Side-chain choices in a minibinder for ribosomal protein S7

A tyrosine stands out at this binding site, its ring projecting from a helix just ahead of a charged loop. The target is 30S ribosomal protein S7 from Eustigmatophyceae, and the binder is a 66-residue minibinder that meets it mainly through three strands. All structures and binding effects described here are computed predictions rather than measurements.

Target sequence: MKNCKKKAQYLTRKFINHLMLDGKKQKAEKIFVESLNLIYEKEKKDCLTVFFRALENSKPLVEIRSIRRGGATYQVPIPIHENRSLSLAIKWLINAARKKGSFTAFNLSITLLKASKNQGDCIKKREAIHKVALKNRSFVHFRRF

Starting binder: DLSEEELEKLGEKLAKKLKKKYGDKLDPEAEPLFVSDEGNAWYQFHFKDGSYIVEAERIPLYRKAQ

Modelled complex:
Amino acid sequence: MKNCKKKAQYLTRKFINHLMLDGKKQKAEKIFVESLNLIYEKEKKDCLTVFFRALENSKPLVEIRSIRRGGATYQVPIPIHENRSLSLAIKWLINAARKKGSFTAFNLSITLLKASKNQGDCIKKREAIHKVALKNRSFVHFRRF
Amino acid sequence: DLSEEELEKLGEKLAKKLKKKYGDKLDPEAEPLFVSDEGNAWYQFHFKDGSYIVEAERIPLYRKAQ
Repeated sequence: MKNCKKKAQYLTRKFINHLMLDGKKQKAEKIFVESLNLIYEKEKKDCLTVFFRALENSKPLVEIRSIRRGGATYQVPIPIHENRSLSLAIKWLINAARKKGSFTAFNLSITLLKASKNQGDCIKKREAIHKVALKNRSFVHFRRF
Repeated sequence: DLSEEELEKLGEKLAKKLKKKYGDKLDPEAEPLFVSDEGNAWYQFHFKDGSYIVEAERIPLYRKAQ
């Protein structure tokens, strides 16, 4: 389907570009392709759908910014744009896969599968940020100026 | 730059590899998705039950056009 092809190309490009910031470009793409096929092999699930759902589930709606006002510093919830939200999700997923000691297709496949089921370290991180944002919601007006 | 003929030839090569692994469950028609910045052609292959996998194959002599 046309929309699926454009979405796959866009999201895959962004994901691989984040992986390449660590310097292993061709190896990173191969690992990513292998991780997608491992997702199919493990659970007989559409691998791109799992990838898309993992990203969507890992995206934060807000982030916390330290804002200085009146000599004090406050943790202020800031709504974030789609591009930044996506970049954070990708970064968190890659970091979670690397915590297993090495970046392998197997570790990435597990990380993506857990995130697609709304589980794992990336979901916990997103929820922790949202909890802080809710706690500090009264400081939202400090964004002005 | 990759011609339609080269893309189809690569897809057929991938289809042969995948047919060894999956047998008659796999529709051997390789559906091109995109070419990555690193010079890999990505394809989608469908199974008869409606599920799919993706595979990528290195394009020989790839040069970044952009």

Each variant is compared with the reference, the best design so far, which is initially the starting binder. Replacements are always in the binder and carry forward only when a variant becomes the reference.

Q: If the L33D/E38I variant were made, would it lose grip on the target?

A: Yes, its predicted grip loosens greatly. In the reference, Leu33 on the first strand rests against target Lys5, and loop residue Glu38 against target Lys25. The variant has no reliable placement, and the cost cannot be divided between its replacements.

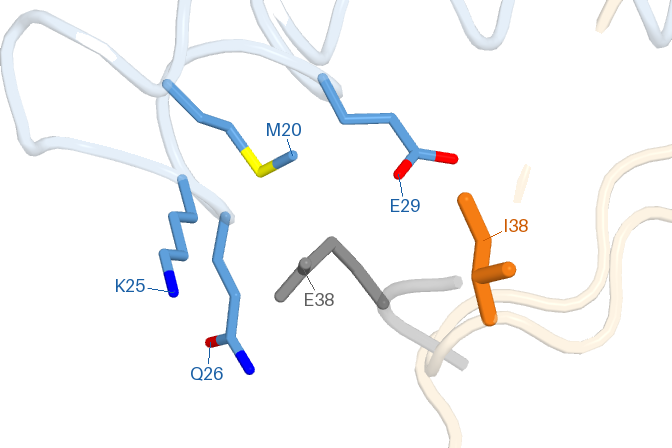
E38I is overlaid on the reference pose, with the old side chain gray, the new one orange, and target Met20, Lys25, Gln26 and Glu29 blue. Each close-up shows one of several predicted models, with close polar atoms joined by dashes; the text counts only contacts that most of the models share.

Q: Should I expect L33Q/V35Y to leave binding intact, or change it?

A: Expect a large change for the worse. On the first strand, glutamine replaces the leucine touching target Lys5, and bulky tyrosine replaces a valine that only grazes target Gln9. No dependable complex emerges, and either replacement could be responsible.

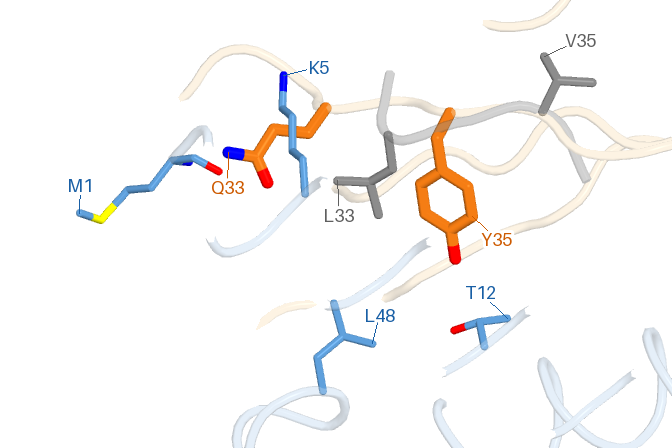
L33Q/V35Y is overlaid on the reference pose near target Met1, Lys5, Thr12 and Leu48.

Q: How does Y52S look for binding?

A: Promising: predicted binding improves, and this becomes the reference. Tyr52, on the third strand, lies against target Asp46, Cys47 and Leu48 and hydrogen-bonds to the backbone of Leu48 and Thr49. Serine instead bonds to target Asp46 and the Cys47 backbone, while its own backbone pairs with that of target Lys45. Its small size probably lets the strand approach this loop. Binder Gln44 also gains a hydrogen bond to target Asp46, though binder Lys21 loses its salt bridge to target Glu41.

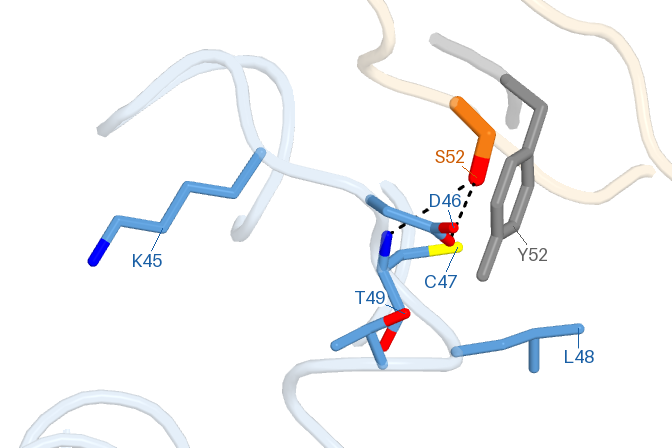
Y52S is shown with target Lys45, Asp46, Cys47, Leu48 and Thr49.

Q: In your opinion, does F34L push the binder's affinity up or down?

A: Down, and steeply, in the prediction. Phe34 on the first strand covers target Ala8, Gln9 and Thr12, whereas the leucine variant finds no convincing position. Leucine is hydrophobic too, so the breadth of the ring may be what suits this helix surface.

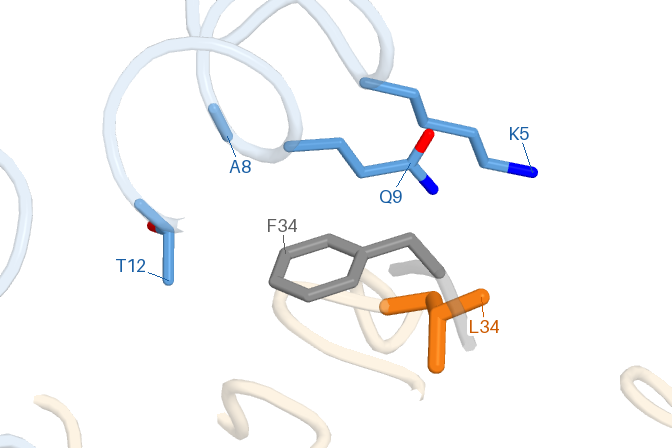
F34L is shown with target Lys5, Ala8, Gln9 and Thr12.

Q: If you tried F34H, what outcome for binding would you anticipate?

A: A large predicted decline. Histidine keeps the contact with target Thr12 but trades Ala8 and Gln9 for Ile16 and Glu29, hydrogen-bonding to the latter. Binder Tyr22 and Pro32 also lose hydrogen bonds to target Glu41 and Lys5. Taken with leucine, this suggests that the position needs a side chain both aromatic and nonpolar.

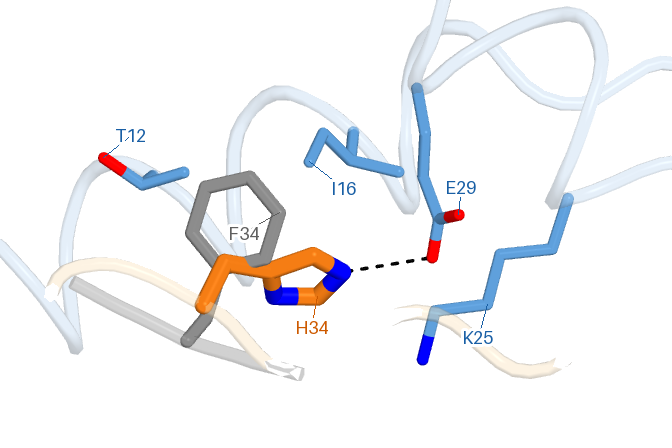
F34H is shown near target Thr12, Ile16, Lys25 and Glu29, with the old binder overlaid on the new pose.

Q: Would an S52F variant lose grip on the target?

A: Yes, its modelled grip is far looser. Phenylalanine touches target Asp46 and Leu48 but gives up the serine's hydrogen bonds to Lys45, Asp46 and Cys47. Nonpolar bulk seems a poor substitute for close polar pairing along this loop.

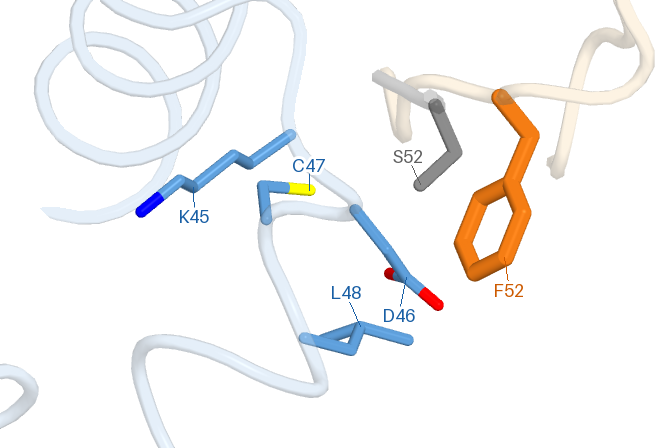
S52F is shown with target Lys45, Asp46, Cys47 and Leu48.

Q: Should I expect A56W to leave binding intact, or change it?

A: Change it, much for the worse, by the prediction. Ala56 on the third strand just brushes target Glu29 and Val33, and tryptophan makes no lasting contact despite its size. Contacts rearrange elsewhere, with binder Tyr22 leaving target Tyr40 and Glu41, perhaps because the large ring cannot fit where alanine sits.

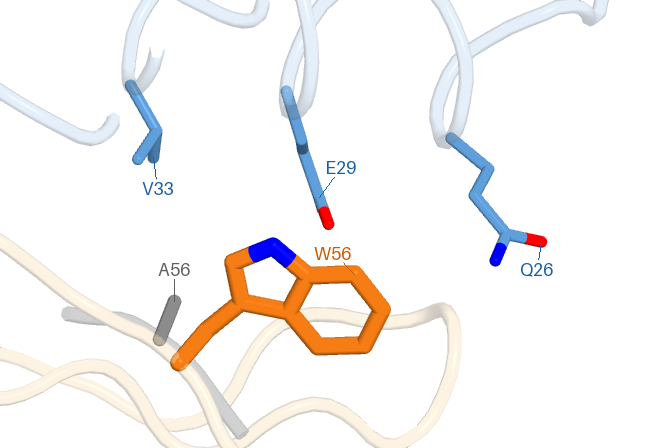
A56W is shown with target Gln26, Glu29 and Val33.

Q: How does S36L look for binding?

A: Poor; computed binding deteriorates sharply. Ser36 on the first strand hydrogen-bonds to target Glu29, which a leucine side chain cannot do. The variant's placement is uncertain, but a greasy group beside that carboxylate is a plausible liability.

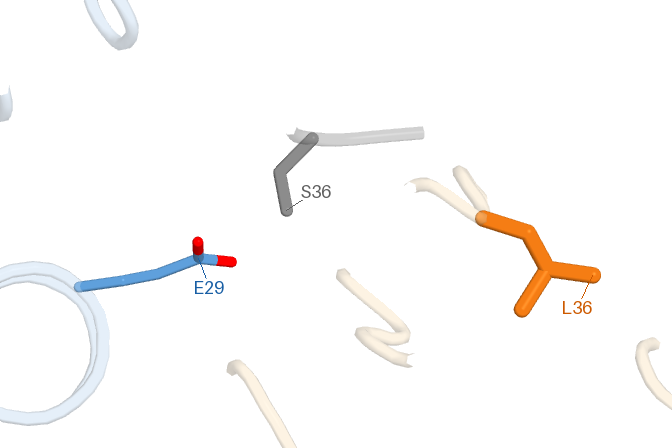
S36L is overlaid on the reference pose beside target Glu29.

Q: I'd welcome your opinion: does E38Q push affinity up or down?

A: Far down, as modelled. Loop residue Glu38 lies against target Lys25 and Gln26, and with glutamine there is no trustworthy bound arrangement. Since glutamine keeps the shape but removes the charge, attraction to the lysine may matter.

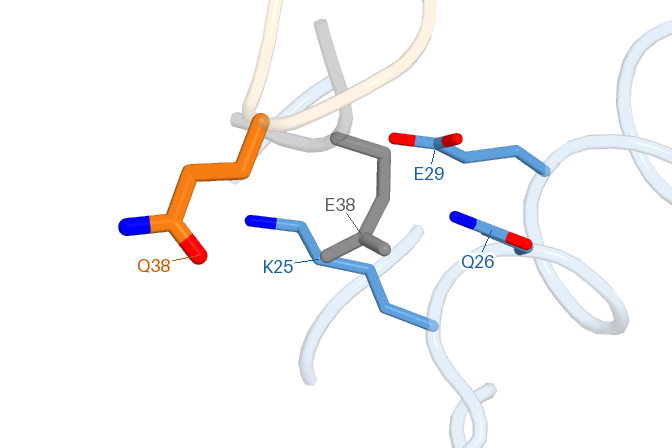
E38Q is shown with target Lys25, Gln26 and Glu29.

Q: If you tried D37E/H46R, what would you anticipate for binding?

A: A predicted improvement, and both replacements enter the reference. Loop residue Asp37 forms salt bridges with target Arg13 and Lys25; glutamate gives these up but still touches Lys25 and adds a backbone hydrogen bond to target Glu29. On the second strand, His46 has no stable partner, whereas the longer, positive arginine forms a salt bridge with target Asp46.

The binder also shifts, bringing its Glu29 to target Lys5, its Leu33 to target Leu48 and its Phe34 to target Ile16, while its Tyr22 leaves target Tyr40 and Glu41. Neither replacement can take the credit alone.

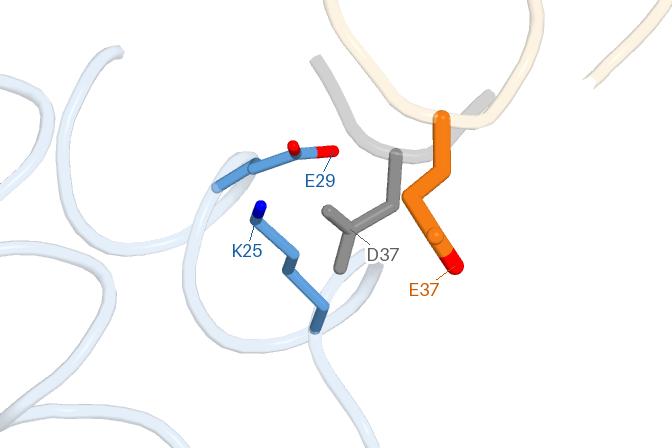
D37E is shown near target Lys25 and Glu29, with the old binder overlaid on the new pose.

Q: If the L33K variant were made, would it lose grip?

A: Yes, its grip is expected to loosen severely. Leu33 now meets target Leu48, a hydrophobic pairing, and the lysine variant cannot be placed with confidence. This single replacement points to a need for a nonpolar residue, consistent with the earlier variants carrying aspartate or glutamine here.

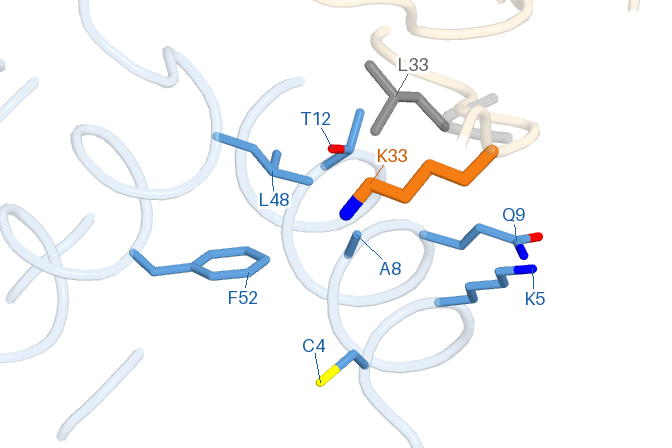
L33K is overlaid on the reference pose near target residues including Lys5, Ala8, Thr12 and Leu48.

Q: Should I expect S52R/I53L to preserve binding, or change it?

A: Expect it to become far worse. Ser52 bonds to the backbone of target Lys45 and Cys47, and its neighbour Ile53 leans on target Tyr40. The variant yields no credible complex. Arginine may crowd the loop, or leucine's different branching may fit the ring poorly; the effects are not separated.

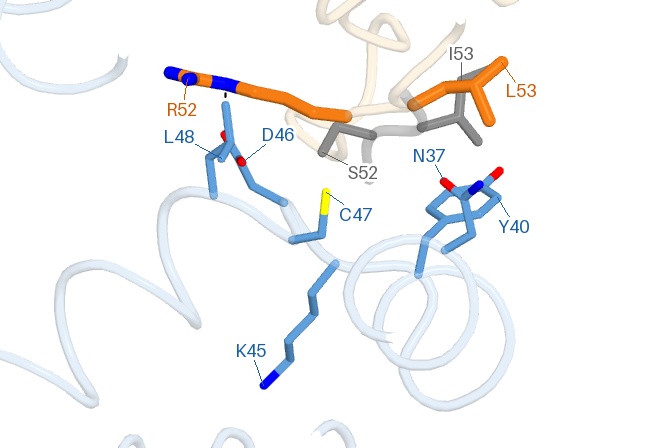
S52R/I53L is shown with target Asn37, Tyr40 and Lys45 through Leu48.

Q: How does S51L look for binding?

A: Poor, with a large predicted loss. On the third strand, leucine touches the same target residues as serine: Tyr40, Lys44 and Lys45. However, the binder moves, losing the backbone bond from its Ser52 to target Lys45, the salt bridge to target Lys5 and the contact of its Leu33 with target Leu48. The added bulk seems to unseat it.

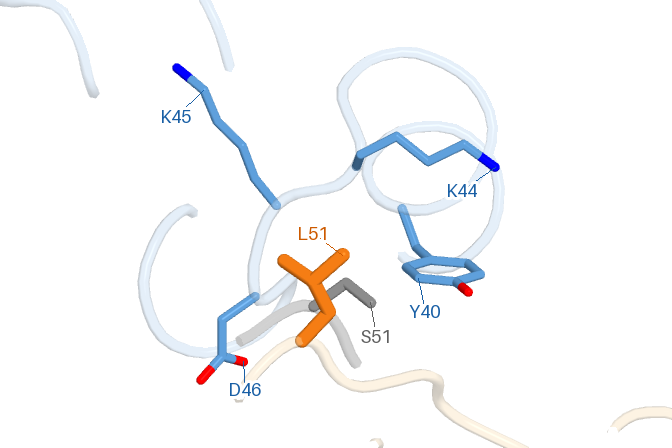
S51L is shown with target Tyr40, Lys44, Lys45 and Asp46.

Q: Would you say K48D pushes affinity up or down?

A: Down, according to the prediction. Neither residue at this loop position holds a target contact, so direct contacts do not explain the result. The binder shifts, regaining the earlier contacts of its Tyr22 but losing those of its Glu29 with target Lys5, its Leu33 with target Leu48 and its Phe34 with target Ile16.

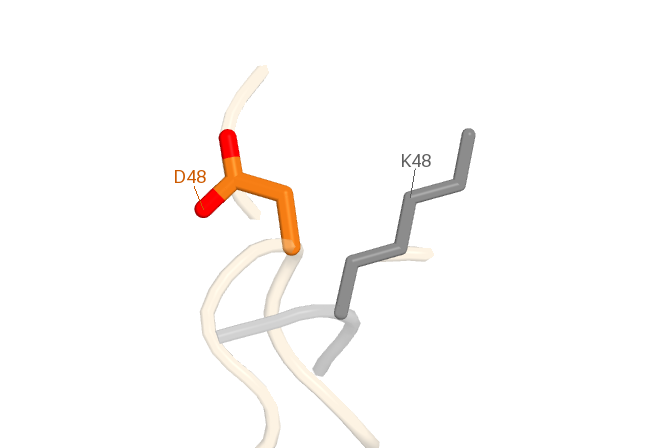
K48D is shown with no target residue near enough to draw.

Q: If you tried E29R in the binder, what would you anticipate?

A: A decline in computed binding. The binder's loop residue Glu29 forms a salt bridge with target Lys5, while arginine finds no steady partner. Charge reversal probably removes a useful attraction, and the binder slips much as it does with K48D.

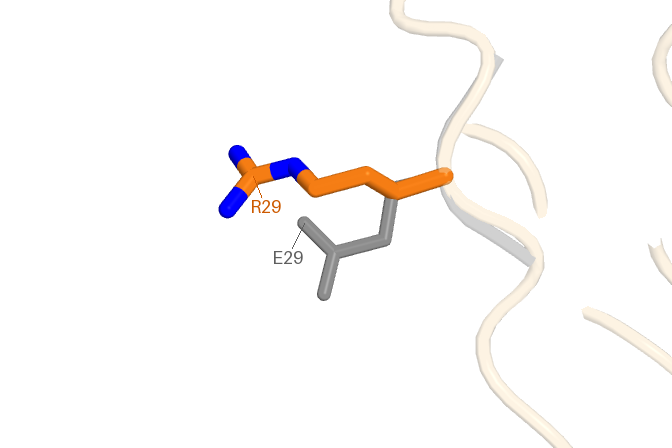
E29R is shown with the old binder overlaid on the new pose and no target residue near enough to draw.

Q: If the S36D variant were made, would it lose grip on the target?

A: No, its predicted grip tightens, and it becomes the reference. Ser36 by now only skims target Glu29. Aspartate sits against that residue, putting like charges close together, so the local chemistry does not explain the gain. A new backbone hydrogen bond from binder Pro32 to target Gln9 may contribute.

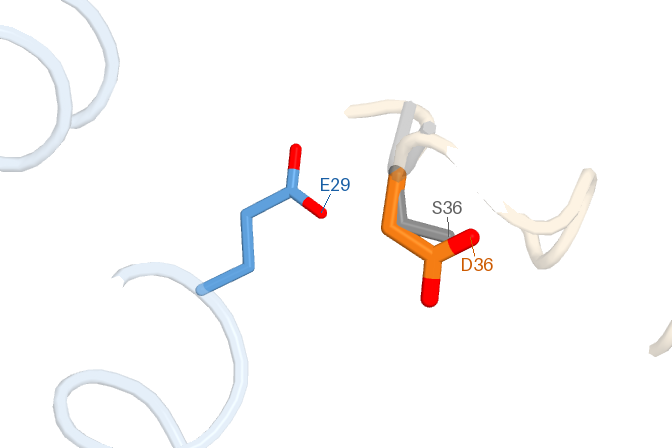
S36D is shown with target Glu29.

Q: Should I expect S52K to leave binding intact, or change it?

A: Change it, with a large predicted loss. Serine hydrogen-bonds to target Lys45, Asp46 and Cys47, while the lysine variant has no well-defined bound position. Although a positive charge might seem suited to that aspartate, the long side chain probably prevents a close approach.

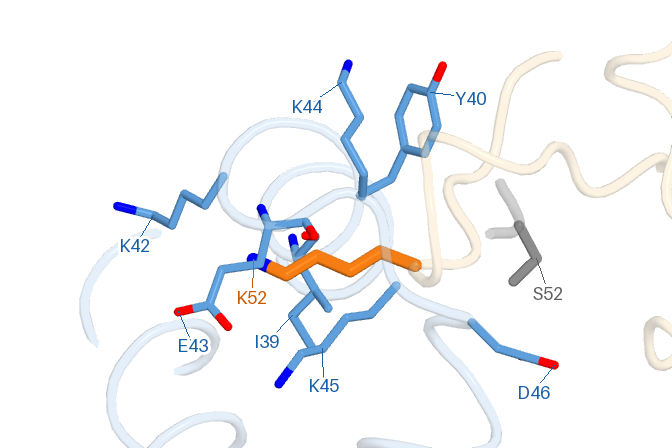
S52K is overlaid on the reference pose near target residues including Tyr40, Lys44, Lys45 and Asp46.

Q: How does F47Y look for binding?

A: Poor; modelled binding falls steeply. Phe47 on the second strand rests against target Tyr40, and adding a hydroxyl leaves no reliable complex. There may be neither room nor a hydrogen-bond partner for a polar group at the ring's tip.

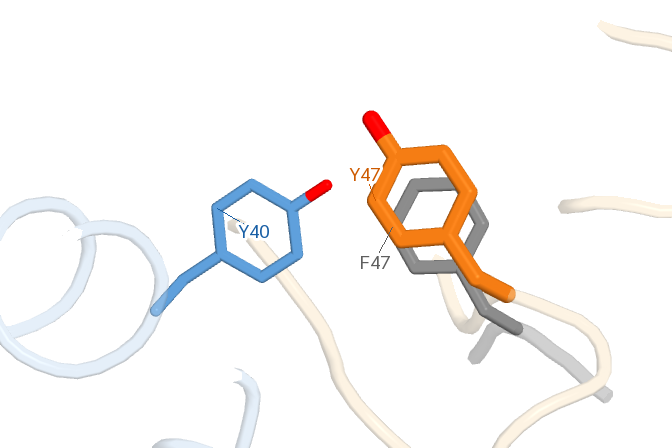
F47Y is shown with target Tyr40.

Q: With Asp36 now in the binder, does S51L push affinity up or down?

A: Far down again, as computed. Ser51 still nestles against target Tyr40, Lys44 and Lys45, and this time the leucine variant has no dependable placement. A loss in both backgrounds strengthens the inference that space here is tight.

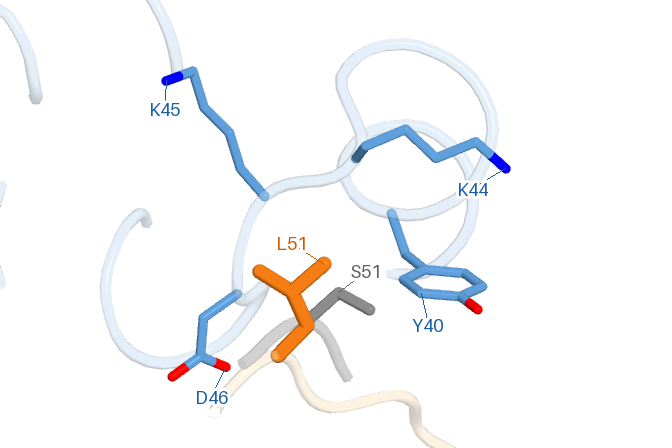
S51L is shown beside target Tyr40, Lys44, Lys45 and Asp46.

The best design overall carries S36D/D37E/H46R/Y52S. It is predicted to bind far better than the starting binder, and its interface is modelled with confidence.

Final binder: DLSEEELEKLGEKLAKKLKKKYGDKLDPEAEPLFVDEEGNAWYQFRFKDGSSIVEAERIPLYRKAQ

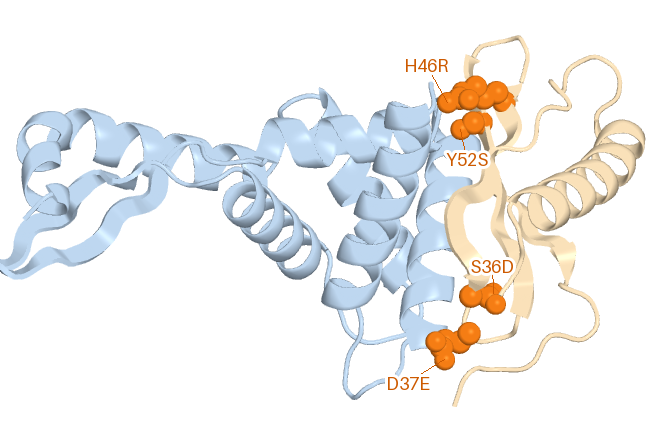
The whole final complex shows the target in pale blue and the binder in pale orange, with side chains that differ from the start as orange spheres.

Around target Tyr40, the predictions favor nonpolar contact from binder Phe47 and Ile53, with small residues facing the adjoining target loop. Serine suits binder positions 51 and 52, the latter hydrogen-bonding to target Lys45, Asp46 and Cys47. Binder Arg46 adds a salt bridge to that aspartate, although its benefit is seen only together with Glu37.

Along the target's helices, they favor hydrophobic binder Leu33 against target Ala8, Thr12 and Leu48, and aromatic binder Phe34 against target Thr12, Ile16, Glu29 and Val33. Binder Trp42 and Val54 also cover target Val33, though alternatives to them are untested. Near target Lys25, Gln26 and Glu29, the favored binder stretch is acidic: Asp36, Glu37 and Glu38.

In the binder, the predictions argue against bulk at positions 51, 52 and 56, polar or charged residues at 33, leucine at 36, and charge reversal at 29 or 48. Even conservative replacements call for caution, since F34L, E38Q and F47Y each bring a large predicted loss of binding.